# Side-chain replacements in a minibinder against a Vibrio phosphate ABC transporter substrate-binding protein

The binder covered a surface of helices and loops on a Vibrio phosphate ABC transporter substrate-binding protein, where arginines and lysines lay beside small polar residues and an exposed methionine. The binder itself had 69 residues and presented two helices to this surface. All structures and outcomes here were computed, and none was tested experimentally.

Target sequence: MRLKVKGVYLSRLNYLCLLCLFSFQVTAYDYAIVSLNHDFPSLRSSQVKMLYRGRLTSISGTRTRLVDLPAVSNQREEFYLKILGKNPSQMNAIWARQSFSGKAKAPFELKTENPLDVIQWLNKHQNGIAYLPINNVTIDMNILYKTDN

Starting binder: DEELDRLMEAILEMLQALDEMKAEAEASGADPGVIRAIQRMIDALEVRLQRVNERLTELAIERRRRGGQ

Co-folded model of the target and the binder:
Amino acid sequence: MRLKVKGVYLSRLNYLCLLCLFSFQVTAYDYAIVSLNHDFPSLRSSQVKMLYRGRLTSISGTRTRLVDLPAVSNQREEFYLKILGKNPSQMNAIWARQSFSGKAKAPFELKTENPLDVIQWLNKHQNGIAYLPINNVTIDMNILYKTDN
Amino acid sequence: DEELDRLMEAILEMLQALDEMKAEAEASGADPGVIRAIQRMIDALEVRLQRVNERLTELAIERRRRGGQ
Repeated sequence: MRLKVKGVYLSRLNYLCLLCLFSFQVTAYDYAIVSLNHDFPSLRSSQVKMLYRGRLTSISGTRTRLVDLPAVSNQREEFYLKILGKNPSQMNAIWARQSFSGKAKAPFELKTENPLDVIQWLNKHQNGIAYLPINNVTIDMNILYKTDN
Repeated sequence: DEELDRLMEAILEMLQALDEMKAEAEASGADPGVIRAIQRMIDALEVRLQRVNERLTELAIERRRRGGQ
């Protein structure tokens, strides 16, 4: 009884290494806050946080609408962490409190994270505000905030 | 401008802490007077937050006008 042990161990080691490499893929984007309303001024980081935490409902006297990506979206989680400084559980708790108080309406949740769905929503909501990866921003969008300010 | 932004971020974090304190006090059956005191602090900070927000917005509009469009 000997010797197939070495070949078997190497094969299993290669399989485990491949799994580990597969597991370490990380997607990281920079995000922009955008609107099709070109009268909106640029925002500071804190003002973006106010909007998405339900503590600000208008910009320059104009009532806004917010859109969010689906709950399962990695981009939503990245946006929450990088821009809002909160994880999804913290954001859920914030909106549960804000909605209960009647102070603000939670963002409309899209069905997909496809940039076309974001654009379609913005076209239907004149004073709408959305976020998406900077690479997906179009020339027609007013950039209110981005991480490279 | 950057100082006002940092001030607003600090107020936002204080508001989050106060919201959590209020929720914990409610869950533990704290005296209603304690809950009202926490709510008064929240309300005062919200007023200040909105005032600083108005100032930042005014500065952004002024900067856009000066920068030329």

Each candidate was made from, and compared with, the best design so far, termed the reference. Replacements always denote binder residues.

## 1. Glu2Trp/Leu49Phe/Ala60Phe

Leu49 lay against target Met50 and Arg55, while Glu2 grazed target Arg44 and Ala60 grazed Pro41 and Ser42. The predicted verdict was greatly reduced binding. The binder shifted, Phe49 settled against target Ser46, Gln47 and Met50, and neither other ring found a steady partner. Bulk at position 49 may have displaced the helices.

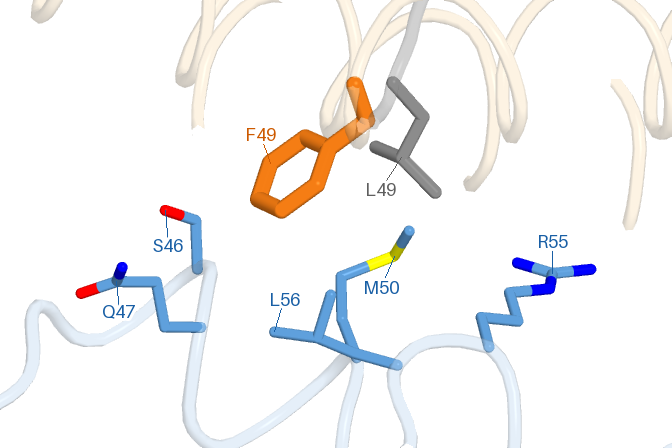
Leu49Phe near target Ser46, Gln47, Met50 and Arg55, with the old side chain in gray, the new in orange and the target in blue. The close-ups each come from a single predicted structure, whose polar contacts are dashed; the discussion ignores those that don't recur across predictions.

## 2. Gln16Asp/Ala60Ile

Gln16 hydrogen-bonded to target Lys86, and Ala60 skimmed the Pro41–Ser42 loop. The pair was a predicted gain for binding and became the reference. Asp16 formed salt bridges with target Arg53, Arg55 and Lys86, while Ile60 reached lightly toward Arg44 and Gln47. A carboxylate plausibly suited this basic cluster, although the two contributions were not separated.

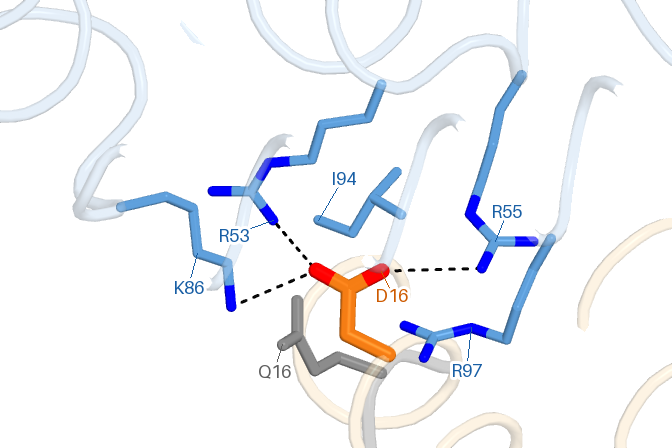
Gln16Asp among target Arg53, Arg55 and Lys86.

## 3. Met8Leu/Leu15Ile/Asn53Phe

Met8 rested on target Ser46 and Leu15 on Arg55, while Asn53 hydrogen-bonded to target Gln47 and lay against Met50. In the model, these replacements seemed to hurt binding severely. Leu8 added contact with target Met50, but Ile15 drew back from Arg55. Phe53 packed on target Gln47, Met50 and Leu56 without the hydrogen bond, whose loss was a likely cost.

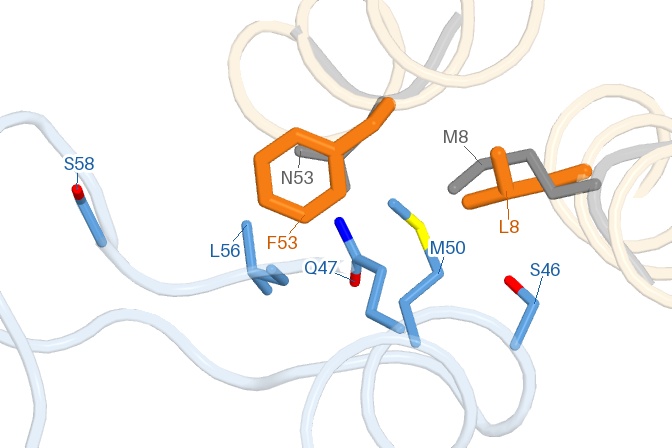
Asn53Phe and Met8Leu beside target Ser46, Gln47, Met50 and Leu56.

## 4. Glu9Ser/Asn53Phe/Thr57Leu

Glu9 engaged target Ser45, Ser46 and Lys49, and both Asn53 and Thr57 hydrogen-bonded to target Gln47. Predicted binding was far worse than that of the reference. Ser9 and Leu57 made only marginal contacts, and Phe53 packed as before. Depriving the target's Gln47 amide of both partners was a plausible cause.

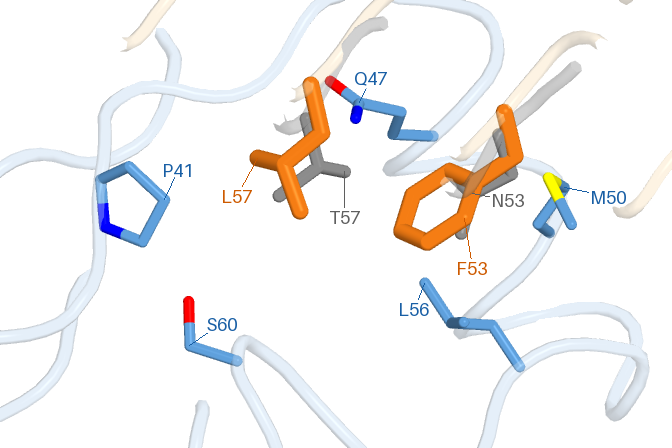
Asn53Phe and Thr57Leu near target Gln47, Met50 and Leu56.

## 5. Glu9Gln/Glu46Asp

Glu9 formed a salt bridge with target Lys49, and Glu46 with Arg55 and Lys103. Introducing the replacements left the predicted affinity about the same. Gln9 hydrogen-bonded to target Ser45 and Lys49, and the shorter Asp46 retained only Arg55, suggesting that neither lost salt bridge was essential.

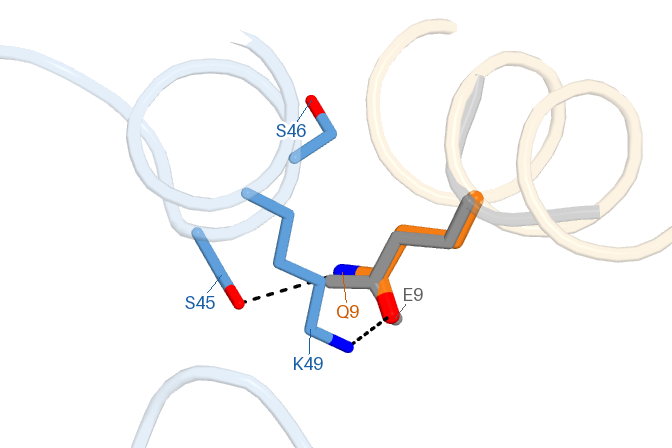
Glu9Gln beside target Ser45, Ser46 and Lys49.

## 6. Met8Leu/Glu9Ala/Leu49Ala

Met8 touched target Ser46, Glu9 spanned Ser45, Ser46 and Lys49, and Leu49 lay on Met50 and Arg55. The computed verdict was improved binding, and all three replacements were carried forward. Leu8 packed on target Ser46 and Met50, both alanines made little contact, and binder Asn53 gained contact with target Leu56. Smaller side chains may have let the helices seat better, though no replacement was isolated.

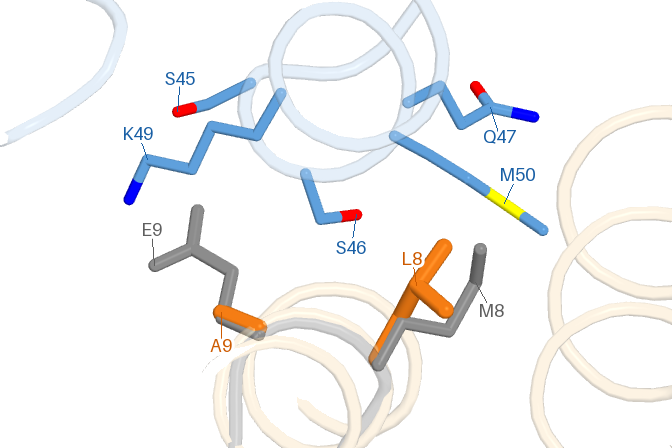
Met8Leu and Glu9Ala facing target Ser45, Ser46, Lys49 and Met50.

## 7. Leu8Asn/Asn53Val

Leu8 covered target Ser46 and Met50, and Asn53 made side-chain and backbone hydrogen bonds with Gln47. The pair was a large predicted loss for binding. Asn8 hydrogen-bonded to target Ser46 but left Met50, while Val53 kept its packing without bonding to Gln47. Either the exposed methionine or the unpaired glutamine could have been responsible.

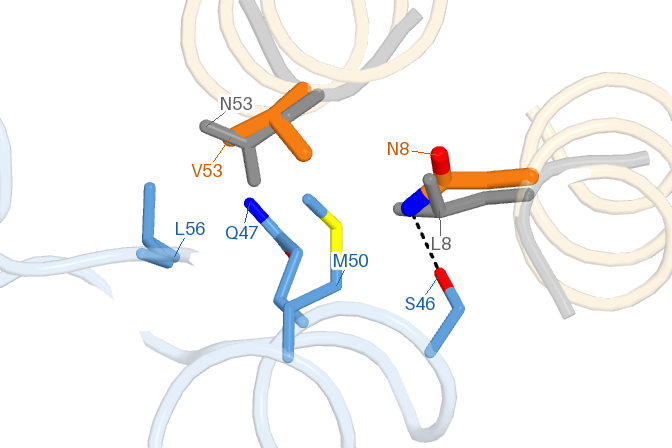
Asn53Val and Leu8Asn around target Ser46, Gln47 and Met50.

## 8. Ala9Glu/Ile60Ala

Ala9 grazed target Ser46, and Ile60 now nestled against Ser42, Leu43 and Arg44. These reversions seemed not to matter for predicted binding. Glu9 regained its salt bridge with target Lys49, while Ala60 gave up most of the loop contact. Either both effects were small or they cancelled.

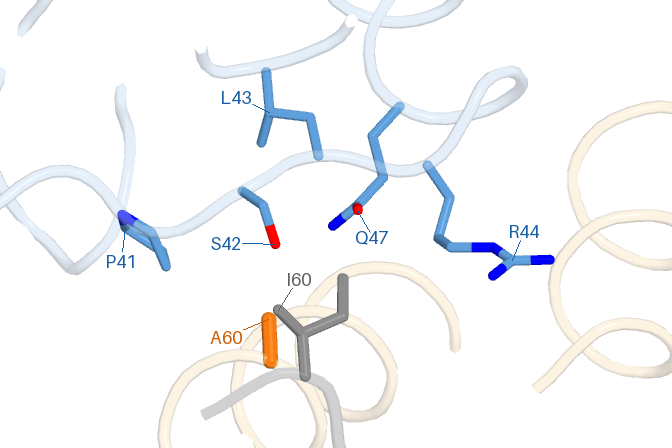
Ile60Ala beside target Pro41, Ser42, Leu43 and Arg44.

## 9. Leu15Met/Glu20Gln/Gln50Asn

Leu15 rested on target Arg55, whereas Glu20 only brushed Arg97, and Gln50 brushed target Met50 and Leu56. Modelled binding was on par with that of the reference. Met15 preserved the packing on Arg55 and the two amides remained peripheral, as might be expected of conservative changes.

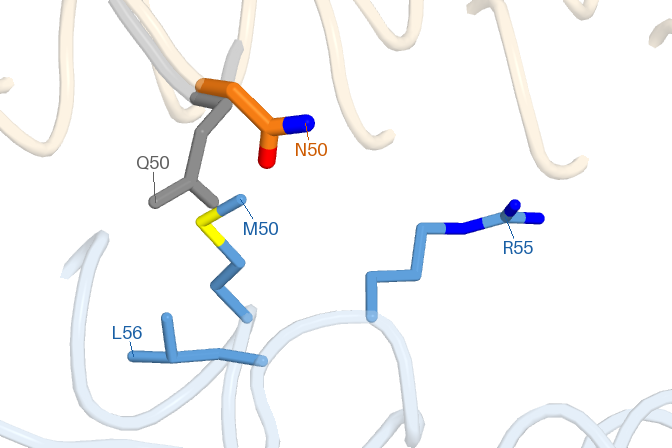
Gln50Asn near target Met50, Arg55 and Leu56.

## 10. Asn53His/Leu56Met

Asn53 hydrogen-bonded to target Gln47, and binder Leu56 lay on target Arg44 and Gln47. Introducing both replacements maintained the predicted affinity. Met56 kept the same partners, and His53 retained the hydrogen bonds as well as packing on target Met50 and Leu56. Its polar ring probably supplied what phenylalanine and valine could not.

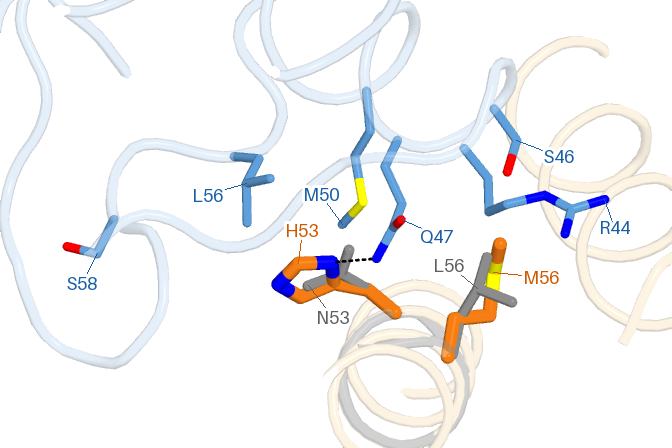
Asn53His and Leu56Met beside target Arg44, Gln47, Met50 and Leu56.

## 11. Asp1Glu/Asp16Glu/Ile60Ala

Asp1 paired with target Arg44, Asp16 with Arg53, Arg55 and Lys86, and Ile60 packed along Ser42 to Arg44. The predicted verdict was essentially unchanged binding. Glu1 and Ala60 loosened their contacts, while Glu16 kept only the Lys86 salt bridge and leaned on target Ile94. The full set of salt bridges appeared dispensable.

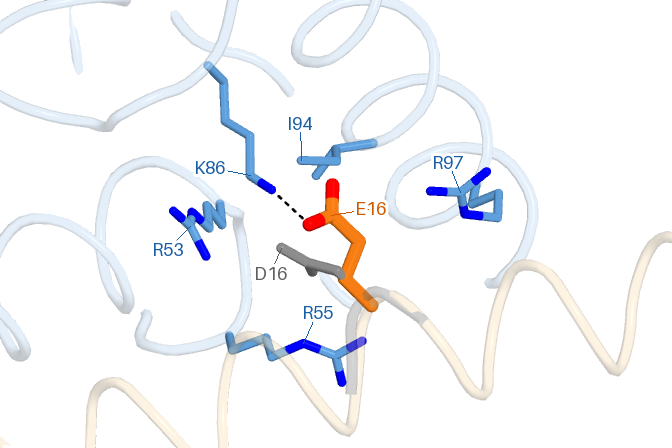
Asp16Glu among target Arg53, Arg55, Lys86 and Ile94.

## 12. Asp5Trp/Asp16Glu/Arg64Leu

Asp5 lay on target Arg44 and hydrogen-bonded to the side chain and backbone of Ser46. Asp16 faced the basic cluster, and Arg64 grazed target Phe40 and Pro41. The combination was a heavy loss for computed binding. Trp5 packed on target Arg44 and Gln47 without bonding to Ser46, Glu16 paired with Arg53 and Lys86, and Leu64 had no steady partner. Binder Glu13 also lost its salt bridges. Since Glu16 had been tolerated, Trp5 was the likeliest cause.

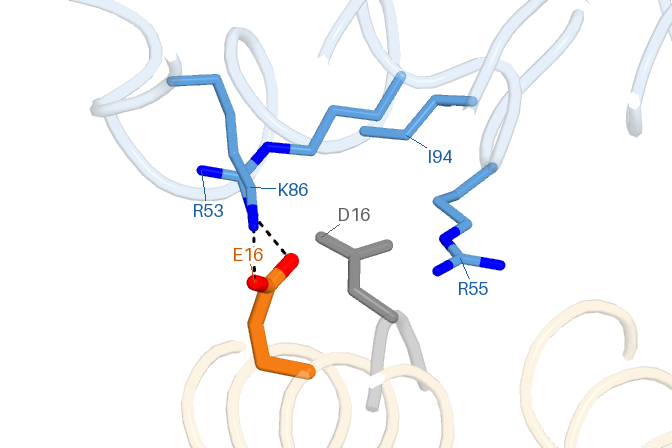
Asp16Glu beside target Arg53, Arg55 and Lys86.

## 13. Glu46Ala/Ile61Leu

Glu46 bridged target Arg55 and Lys103, and Ile61 rested on Pro41. The replacements seemed to make no difference to modelled binding. Leu61 kept the proline contact and Ala46 lost both salt bridges, which implied that these contributed little.

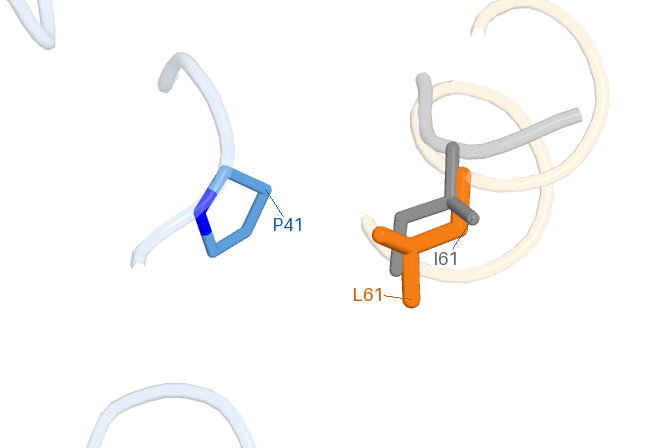
Ile61Leu against target Pro41.

## 14. Asp16Trp/Arg64Phe

Asp16 paired with target Arg53, Arg55 and Lys86, and Arg64 lay at the edge of Phe40 and Pro41. Predicted binding remained level with that of the reference. Phe64 made no lasting contact, but Trp16 spread over target Lys86, Gln90 and Ile94. This packing may have compensated for the lost charge pairing.

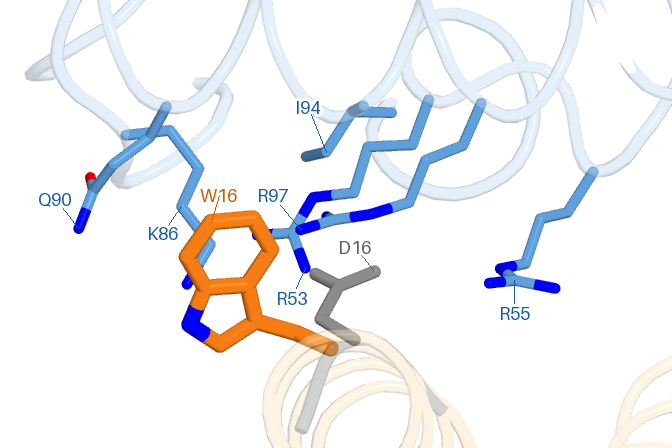
Asp16Trp near target Lys86, Gln90 and Ile94.

## 15. Asp16Gln/Thr57Val

Asp16 engaged the same basic cluster, and Thr57 hydrogen-bonded to target Gln47. Introducing this pair sharply lowered the predicted affinity. Gln16 touched target Ile94 but formed no salt bridges, and Val57, similar to threonine in shape but lacking its hydroxyl, scarcely reached Gln47. The tolerance of position 16 pointed toward the hydroxyl, although Gln16 may have shared the cost.

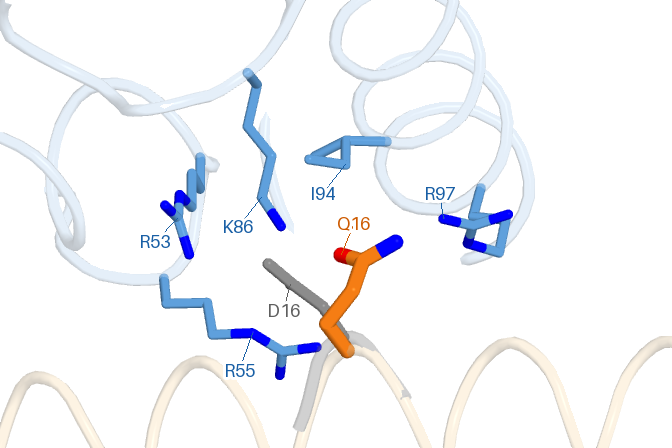
Asp16Gln among target Arg53, Arg55, Lys86 and Ile94.

## 16. Leu56Tyr/Ile61Tyr/Arg64Phe

Binder Leu56 lay on target Arg44 and Gln47, Ile61 on Pro41, and Arg64 near Phe40 and Pro41. The computed verdict was much weaker binding. Tyr56 kept its packing and added a hydrogen bond to Arg44, but Tyr61 and Phe64 found no steady partners, and binder Ile60 lost contact with Arg44. As Phe64 had been tolerated, the tyrosines probably fitted this loop poorly.

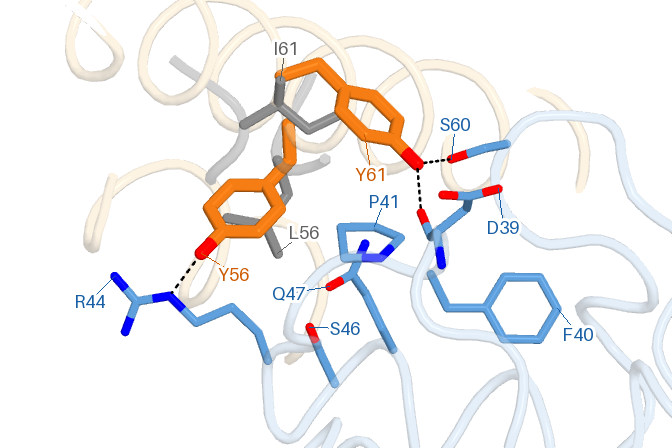
Leu56Tyr and Ile61Tyr near target Pro41, Arg44 and Gln47.

## 17. Glu46Thr/Ala49Ser/Gln50Met

Glu46 paired with target Arg55 and Lys103, while Ala49 and Gln50 lightly touched target Met50. The combination was predicted to be binding-neutral. Thr46 lost contact, Ser49 stayed marginal, and the new methionine packed on target Met50 and Leu56. That added hydrophobic contact brought no apparent net benefit.

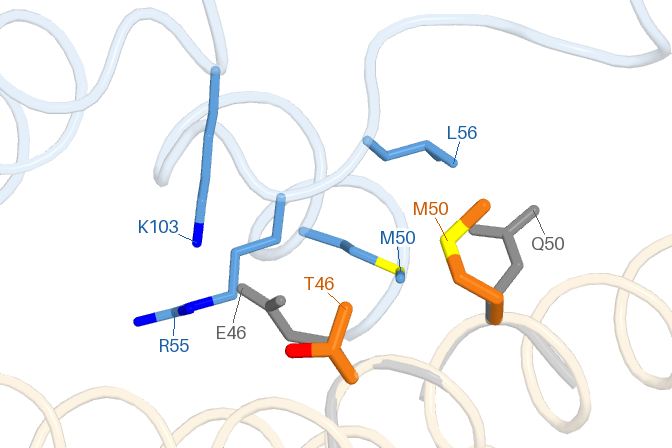
Gln50Met and Glu46Thr near target Met50, Arg55, Leu56 and Lys103.

## 18. Glu46Asn/Ile60Ser

Glu46 bridged target Arg55 and Lys103, and Ile60 covered Ser42 to Arg44. The replacements seemed not to affect predicted binding. Asn46 merely brushed Arg55, and Ser60 hydrogen-bonded to the backbone of target Ser42. Both positions again appeared permissive.

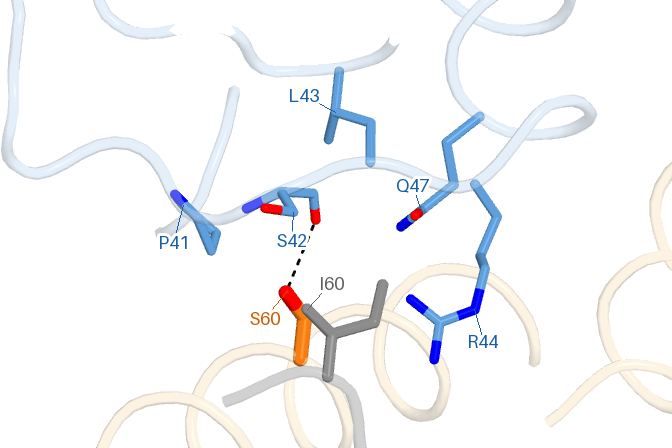
Ile60Ser beside target Ser42, Leu43 and Arg44.

## The final design and the preferences of the target

The best design was candidate 6, which carried Met8Leu/Glu9Ala/Gln16Asp/Leu49Ala/Ala60Ile. It had a confidently modelled interface and was predicted to bind better than the starting binder.

Final binder: DEELDRLLAAILEMLDALDEMKAEAEASGADPGVIRAIQRMIDALEVRAQRVNERLTELIIERRRRGGQ

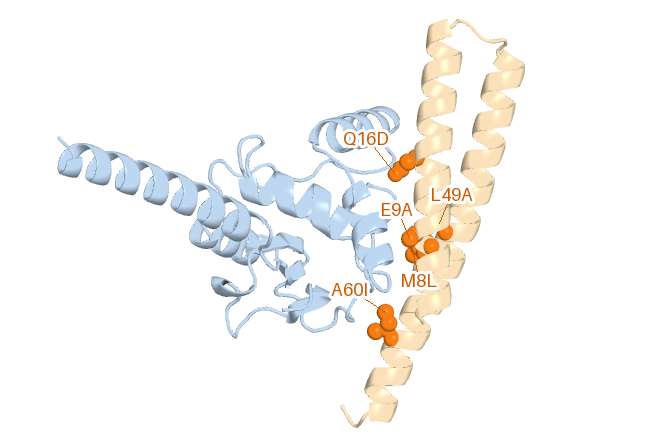
The final complex, with the target in pale blue, the binder in pale orange and side chains that differ from the start as orange spheres.

Although most replacements were tested in groups, the predictions most consistently favored hydrogen-bonding partners for target Gln47: asparagine or histidine at binder position 53, and threonine at 57. They also favored Asp5 against target Ser46, Leu8 over Met50, a small residue at 49, and moderately sized nonpolar side chains at 15, 56 and 61. Binder Glu13, Asp16 and Asp19 complemented the target's basic cluster, though position 16 also accepted glutamate or tryptophan, and positions 9, 46 and 60 allowed considerable variation. The predictions argued against nonpolar residues at 53 or 57, asparagine at 8, and aromatic bulk at 5, 49, 56 or 61, all of which appeared only in candidates expected to bind far more weakly.